The target was acyl carrier protein phosphodiesterase: MNFLAHLHIAHHCQSSLLGNLLGDFVKGDPTEQYPQSLVQGIRLHRWVDAYTDSHPVMKAAKSLFPSQQQRFAPIALDLFWDHCLVNTWSNWHAEPLGQFLTHAQQGIAEESTSALPERFVRVNRAMWQGEWLASYAELANIRYALSKMAQRSPRMQPLAYSAQGLEDNYTELQALFAVLYPDVLEKAKRRSL

The starting binder was a nanobody, numbered sequentially along its chain: QVQLVETGGGLVQPGGSLRLSCAASGFTSRIILMGWARQVPGKGLEWVSYIFESGKILYQDSVKGRFTISRDNAKSTVYLQMNSLKPEDTAVYYCATLEKDPSGQPQKLSWGQGTQVTVSS

Folding the sequences together gives this model.
């Protein structure tokens, strides 16, 4: 899952929004490093990613890609799930996306402490100032994001080709999101009590 | 509101065959996915096979080569031919469909009532 899905799942589970964004930026055991609310948010983020990565629907979605692209398909699909979530938002949440994002940004700012990882602070600022999450409505912006990731190292170059796999299987993958996401929401909520 | 009626479940011996059907009605636009999931005793719900509007087909690894999904668009019906059945295939099998609304947005899944398949060794 990517940033928007993690924020929505966090809200659905009454978990820390900031904690759920931190999950990709904090290494190892977060206990003792952060307030308990942020620790629980980091743990929910990690659980969601582990559950999603092993999900049978994720395996099915990867199988739609050519075999040489399947290794990197999970990264492309994580962005694509945010694209699906934006475009079907009213199926999953009553508050309009724009209002949800405004409230999320305010809540994250109110939770923020001076001890956050520097890389997180930079990415979080760029994400909100650049309106990344709303921009995922356009598949072209997903393609752009993948191309930028592919430029970061030679090993990541196949990510540029994964955008074609998303386009070639767009309707199938869109349908698979409708299978995947309600299960992820239910299991995340049940886990959170 | 979409209504799904499943038929074809039952009791069979290992190595036997069953054919499930599911007829959809009450949809307002295009059905872009039809398929089958199963509730295995002591486990969660797992998908079995899907057939997309495009004609693409997906199978869970454990059923590939034994199960065949097909679709009759004129009858809005999906079929699951289950051959070489094993005790681990014992489950309640649910039909699932996904509709796009008239604006072209995918809706939530619709589910049938389920049909019991029992493979007794």
């Amino acid at each position: 899952m990517n940033f928007l899905a993690h924020l929505h799942i966090a809200h659905h589970c009454q978990s820390s929004l900031l904690g759920n964004l931190l999950g990709d930026f904090v290494k190892g055991d977060p206990t003792e490093q952060y307030p308990q609310s942020l620790v629980q948010g980091i743990r929910l983020h990690r659980w969601v990613d582990a559950y999603t990565d092993s999900h049978p629907v994720m395996k099915a979605a990867k199988s739609l890609f050519p075999s040489q692209q399947q290794r990197f398909a999970p990264i492309a699909l994580d962005l694509f799930w945010d694209h699906c979530l934006v475009n079907t938002w009213s199926n999953w949440h009553a508050e309009p996306l724009g209002q949800f994002l405004t409230h999320a940004q305010q809540g994250i700012a109110e939770e923020s402490t001076s001890a956050l990882p520097e890389r997180f602070v930079r990415v979080n600022r760029a994400m909100w100032q650049g309106e990344w999450l709303a921009s995922y409505a356009e598949l072209a912006n997903i393609r752009y994001a993948l191309s930028k990731m592919a430029q970061r190292s030679p090993r990541m170059q196949p990510l540029a080709y994964s955008a074609q796999g998303l386009e070639d299987n767009y309707t199938e993958l869109q349908a698979l999101f409708a299978v995947l996401y309600p299960d992820v929401l239910e299991k995340a909520k049940r886990r959170s009590l | 509101q979409v209504q799904l009626v499943e038929t074809g479940g039952g009791l069979v011996q290992p190595g036997g065959s069953l054919r499930l059907s599911c007829a959809a009605s009450g949809f307002t636009s295009r059905i872009i996915l039809m398929g089958w999931a199963r509730q295995v005793p002591g486990k969660g719900l797992e998908w079995v096979s899907y057939i997309f509007e495009s004609g693409k087909i997906l199978y869970q690894d454990s059923v590939k080569g034994r199960f065949t999904i097909s679709r009759d668009n004129a009858k809005s019906t999906v079929y699951l031919q289950m051959n070489s059945l094993k005790p681990e295939d014992t489950a309640v099998y649910y039909c699932a469909t996904l509709e796009k609304d008239p604006s072209g947005q995918p809706q939530k899944l619709s589910w049938g009532q389920g049909t019991q398949v029992t493979v007794s060794s």

All structures and binding outcomes described here were computed predictions, not measurements.

The first variant changed the binder's serine 54 to arginine in CDR2 and leucine 98 to proline in CDR3. Ser54 had hydrogen-bonded to the target's Glu172, and Leu98 had rested against its Ala175 and Ala178. Predicted affinity fell sharply. Arg54 formed a salt bridge with Glu172, but Pro98 kept only the Ala175 contact and the nanobody shifted. Proline may have strained the backbone, though either swap could have been responsible.

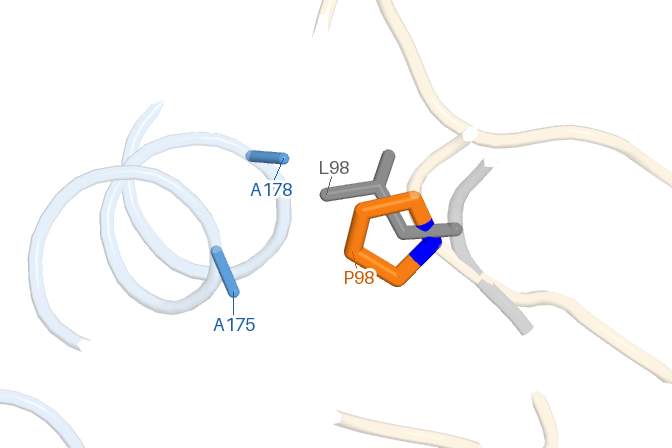
Leucine 98 to proline, with the old side chain gray, the new one orange, and target residues Ala175 and Ala178 blue. Dashes in these pictures mark polar contacts in a single prediction; a bond that most other predictions lack is treated as absent in the text.

Next came tyrosine 50 to isoleucine in CDR2, with leucine 98 to aspartate. Tyr50 had leaned on the target's Val179, beside the alanines under Leu98. The pair was predicted to weaken binding greatly. Both new side chains only grazed the target. A likely cost was placing aspartate's charge by a nonpolar patch that offered it no partner.

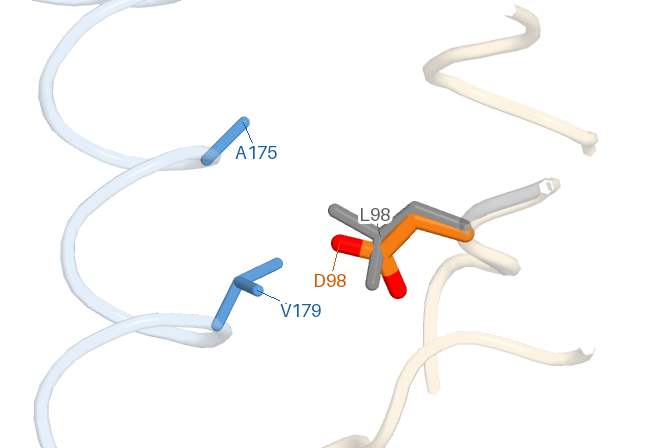
Leucine 98 to aspartate near target Ala175 and Val179, with the old binder overlaid on the new pose.

Another variant swapped leucine 33 to methionine in CDR1 and lysine 56 to serine in CDR2. Leu33 had touched the target's Ala175, while Lys56 had formed a salt bridge with its Glu172 and hydrogen bonds with Asn169 and the Asp168 backbone. Computed binding went far down. Met33 still reached Ala175, but the short Ser56 made none of lysine's bonds, which suggested it was the costlier swap.

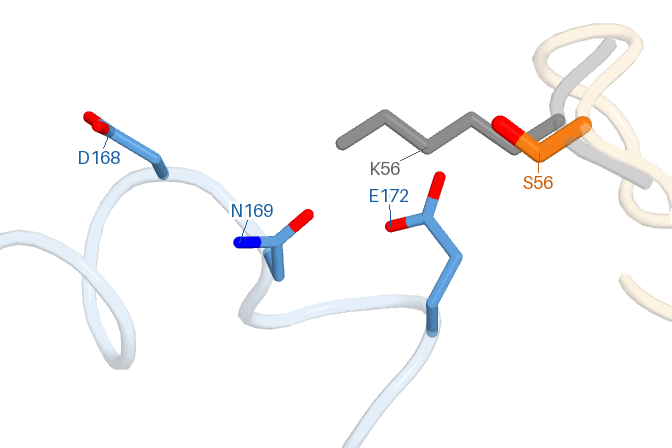
Lysine 56 to serine beside target Asp168, Asn169 and Glu172.

Lysine 100 to glutamine altered a CDR3 residue that had only brushed the target's Gln174. By the model, this variant was much less likely to bind. Gln100 made no lasting contact, and losing so light a touch did not explain the size of the drop.

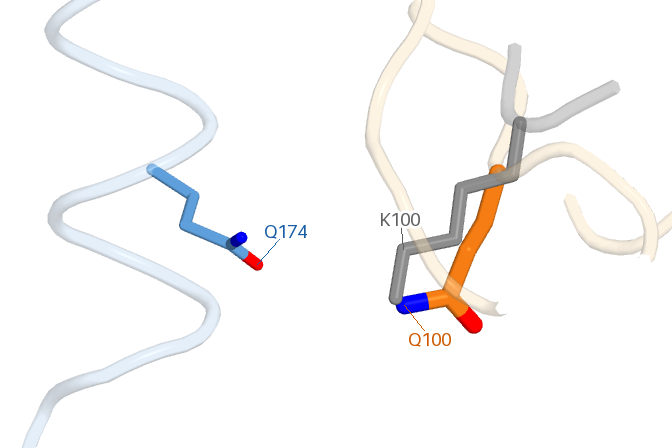
Lysine 100 to glutamine near target Gln174.

Further along CDR3, proline 106 to valine was paired with glutamine 107 to threonine. Pro106 had lain against the target's Gln174 and made a backbone hydrogen bond to its Asn91, while Gln107 had skimmed Asn91 and Ala178. Predicted affinity rose, and this became the parent sequence. Both positions kept their contacts. Elsewhere, the binder's Ile32 met target Thr171 and its Gln105 bonded to the backbone of target Asn87, although some other contacts disappeared. Removing proline's rigid ring may have let the loop settle more comfortably.

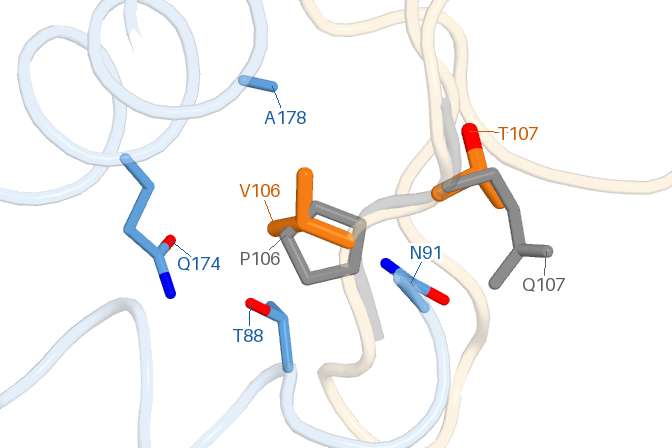
Proline 106 to valine and glutamine 107 to threonine, with target Thr88, Asn91, Gln174 and Ala178.

On that parent came glutamine 105 to threonine and valine 106 to histidine. Gln105 had bonded to target Asn87, and Val106 had engaged target Asn91 and Gln174. The swaps were predicted to diminish binding. Both positions lost their hydrogen bonds and made only glancing contact. Threonine may have been too short, or histidine too bulky for the loop to stay close.

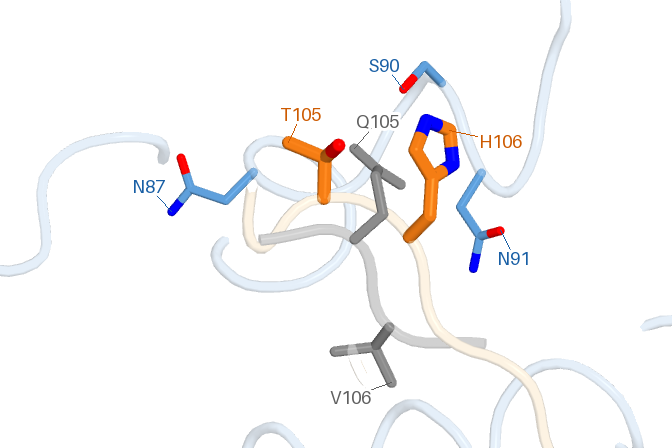
Glutamine 105 to threonine and valine 106 to histidine near target Asn87, Ser90 and Asn91, with the old binder overlaid on the new pose.

The next variant combined leucine 98 to arginine with lysine 108 to glutamate. Leu98 had covered target Ala175 and Ala178, and Lys108, also in CDR3, had lain along target Asn91 and Trp92. Computed binding dropped steeply. The model could not place the nanobody reliably, so there were no new contacts to interpret. A large charged group by the alanines and a charge reversal at 108 were both plausible causes.

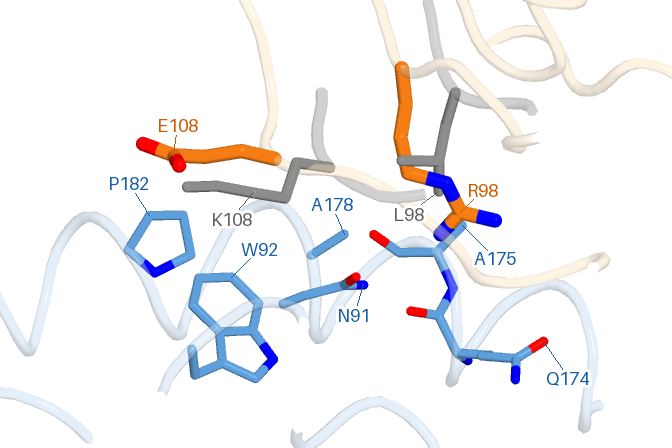
Leucine 98 to arginine and lysine 108 to glutamate, with target Asn91, Trp92, Ala175 and Ala178.

Leucine 33 to glycine was then tried with glycine 104 to lysine in CDR3. Leu33 had sat on target Ala175, while Gly104 had just reached target Gln174. Predicted affinity fell. Neither replacement held a contact, the nanobody moved, and its Phe52 and Lys56 stopped packing against target Glu172. Removing leucine's side chain may have taken away a support for the binding orientation.

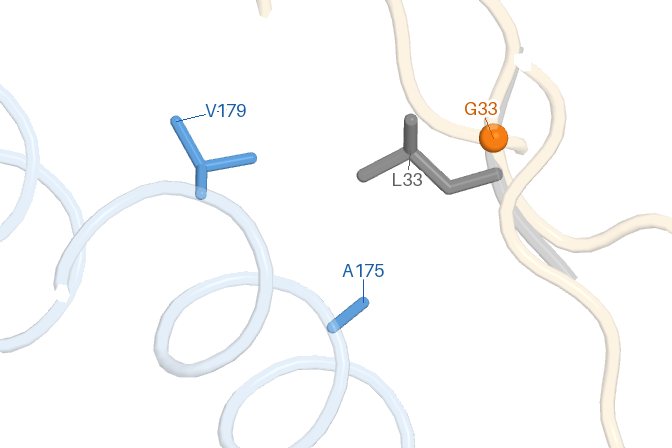
Leucine 33 to glycine beside target Ala175 and Val179.

A further variant carried leucine 98 to glycine and glycine 104 to serine, replacing the residue over target Ala175 and Ala178 and the one grazing Gln174. It was predicted to weaken binding substantially. Neither new residue kept a steady contact, and a salt bridge between the binder's Asp61 and target Lys59 vanished. Glycine may have made the base of CDR3 too flexible, or serine may have hindered a turn that relied on Gly104.

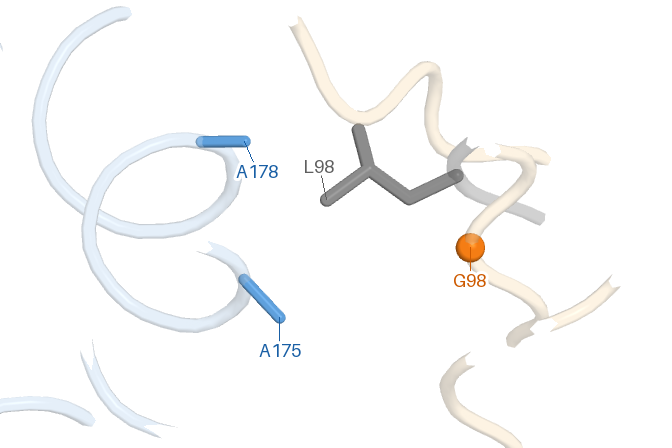
Leucine 98 to glycine beside target Ala175 and Ala178.

Serine 54 to alanine came together with glycine 104 to asparagine. Ser54 had hydrogen-bonded to target Glu172, and Gly104 had sat at the edge of target Gln174. Computed binding went down by a wide margin. Alanine had no hydroxyl to offer, Asn104 found no stable partner, and the binder's Lys100 lost a hydrogen bond it made to Gln174 in the parent. Both the missing hydroxyl and a disturbed loop could have contributed.

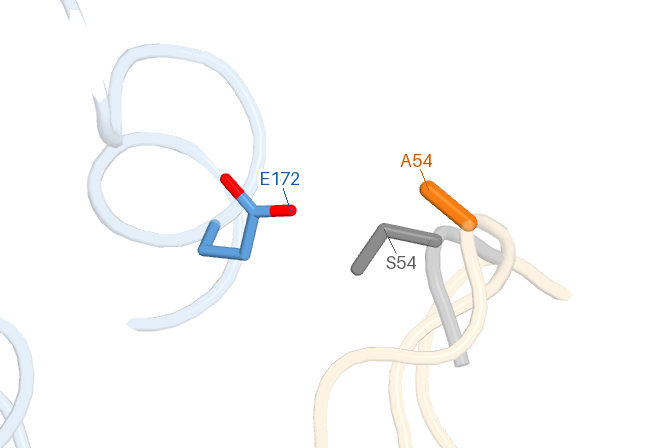
Serine 54 to alanine next to target Glu172.

The following swaps were isoleucine 32 to valine in CDR1 and lysine 100 to arginine. Ile32 had contacted target Thr171, and Lys100 had bonded to target Gln174. The model made this variant far less likely to bind. Val32 fell short of the target, and Arg100 merely brushed Gln174. Since arginine kept the positive charge, lysine's particular length and shape may have mattered, though the valine clouded that reading.

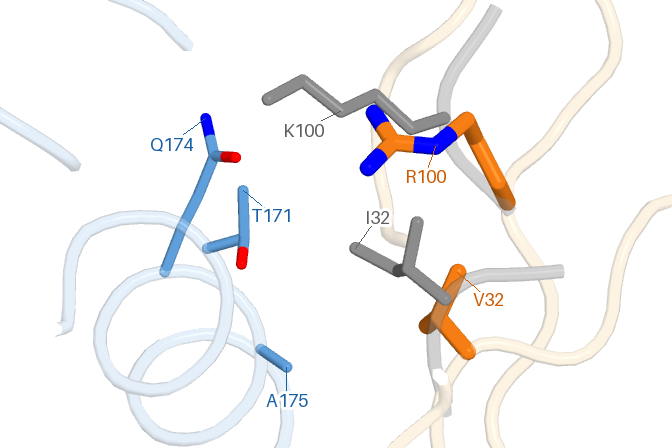
Isoleucine 32 to valine and lysine 100 to arginine, with target Thr171, Gln174 and Ala175.

Lysine 108 to arginine was tested alone, where lysine had rested on target Asn91 and Trp92. Predicted affinity was essentially unchanged, and the parent sequence stayed. Arg108 preserved both contacts and added a hydrogen bond to the Asn91 backbone. Either long, positive side chain apparently suited this spot.

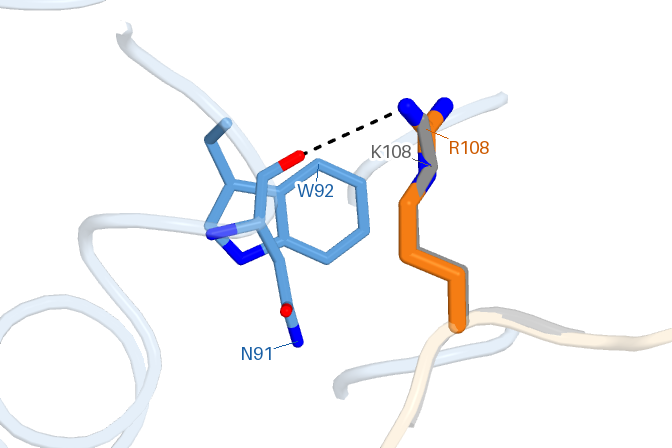
Lysine 108 to arginine beside target Asn91 and Trp92.

Another single swap, leucine 98 to alanine, shortened the side chain lying on target Ala175 and Ala178. It was predicted to strengthen binding and was carried into the parent sequence. Ala98 had no steady target contact, but the binder's Ile32 now reached Ala175, while its Gln105 lost the bond to target Asn87. Leucine's packing was evidently dispensable. Alanine may have eased crowding without loosening the backbone as glycine can.

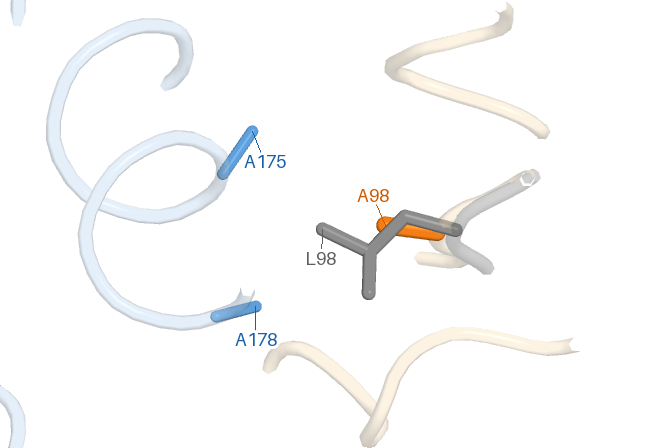
Leucine 98 to alanine beside target Ala175 and Ala178.

From there, alanine 98 to isoleucine was combined with glutamine 105 to asparagine. Ala98 had held no contact, and Gln105 had by now only skimmed target Asn87 and Thr88. Computed binding went up, making this the parent sequence. Ile98 restored contact with target Ala175 and Ala178, while Asn105 lightly touched Asn87. The binder's Trp47 moved from target Pro56 and Ala60 to Val179, and its Tyr50 gained target Leu176. Isoleucine branches nearer the backbone than leucine and may have fitted better, but its effect was not separated from asparagine's.

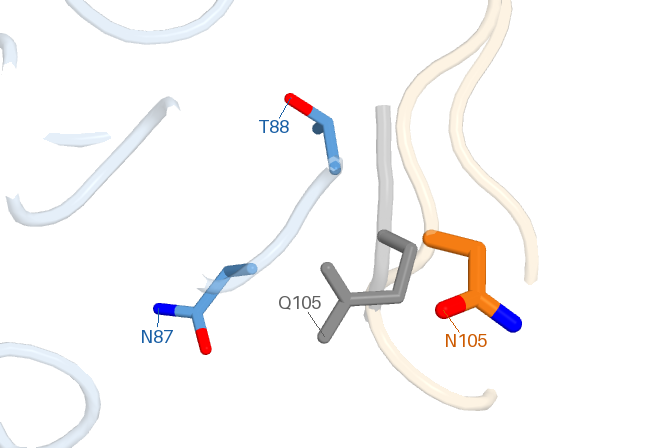
Glutamine 105 to asparagine near target Asn87 and Thr88.

Leucine 58 to tyrosine in CDR2 was paired with leucine 109 to alanine in CDR3. Leu58 had nestled against target Ala60 and Leu64, and Leu109 against target Val179. Predicted affinity held about level, and the swaps were not kept. Tyr58 retained only Ala60, and both Ala109 and the binder's Tyr50 lost touch with Val179. Those contacts may have mattered little, or the swaps may have offset each other.

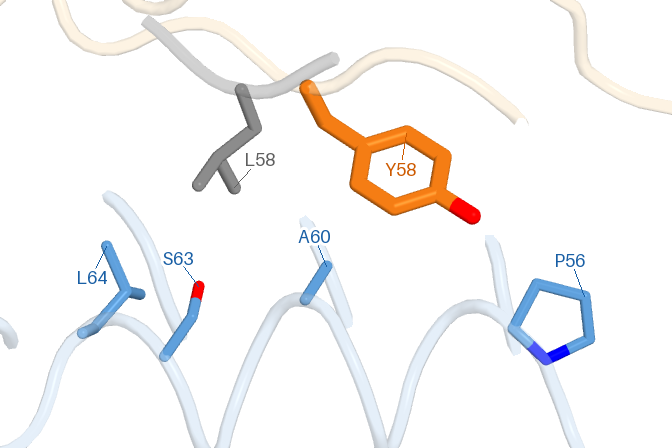
Leucine 58 to tyrosine among target Pro56, Ala60, Ser63 and Leu64.

Phenylalanine 52 to histidine in CDR2 came with isoleucine 98 to phenylalanine. Phe52 had spanned target Glu172, Ala175 and Leu176, and Ile98 had covered Ala175 and Ala178. The pair was predicted to diminish binding severely. No dependable binding orientation emerged. Histidine may have been too polar for its patch, or phenylalanine too large at 98.

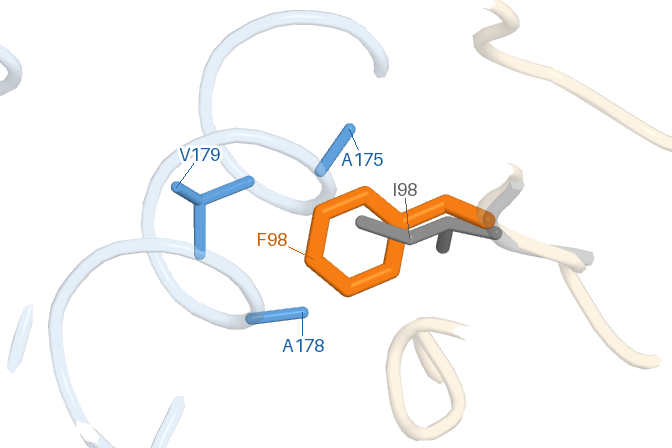
Isoleucine 98 to phenylalanine near target Ala175, Ala178 and Val179, with the variant overlaid on the parent's pose.

The best design overall carried leucine 98 to isoleucine, glutamine 105 to asparagine, proline 106 to valine and glutamine 107 to threonine. Its interface was confidently modelled, and its predicted binding was far stronger than at the start.

Its sequence was: QVQLVETGGGLVQPGGSLRLSCAASGFTSRIILMGWARQVPGKGLEWVSYIFESGKILYQDSVKGRFTISRDNAKSTVYLQMNSLKPEDTAVYYCATIEKDPSGNVTKLSWGQGTQVTVSS

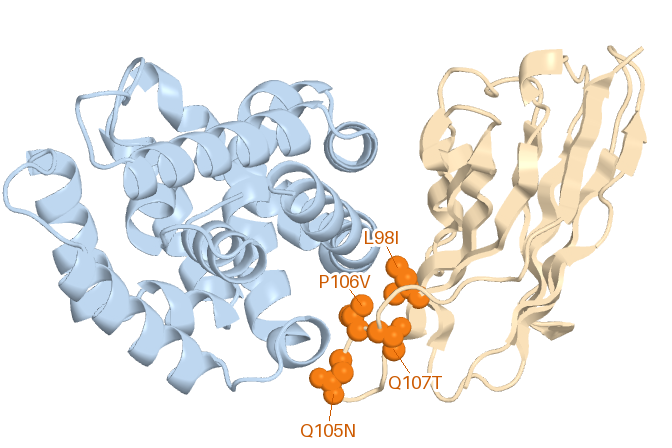
The final complex, with the target pale blue, the binder pale orange, and side chains that differ from the start as orange spheres.

Against this target, the predictions favored nonpolar cover for the helical patch of Ala175, Leu176, Ala178 and Val179, supplied mainly by the binder's Ile32, Leu33, Trp47, Tyr50, Phe52 and Ile98. Position 98 did best with a small or medium nonpolar side chain, namely alanine, or isoleucine alongside Asn105. Variants with charge, proline, glycine or phenylalanine there fared badly, although each carried a second swap.

Around that patch, the predictions favored specific polar partners: the binder's Ser54 and Lys56 for target Glu172, Lys100 for target Thr171 and Gln174, and Asp61 for target Lys59. Near target Asn91 and Trp92, they preferred the binder's Val106 and Thr107 together, with lysine or arginine at 108. Binder positions 58 and 109 tolerated a joint change. The clearest thing to avoid was replacing Lys100, and paired swaps also argued against trimming the binder's Ile32, Leu33 or Lys56, removing the Ser54 hydroxyl, or giving Gly104 a side chain.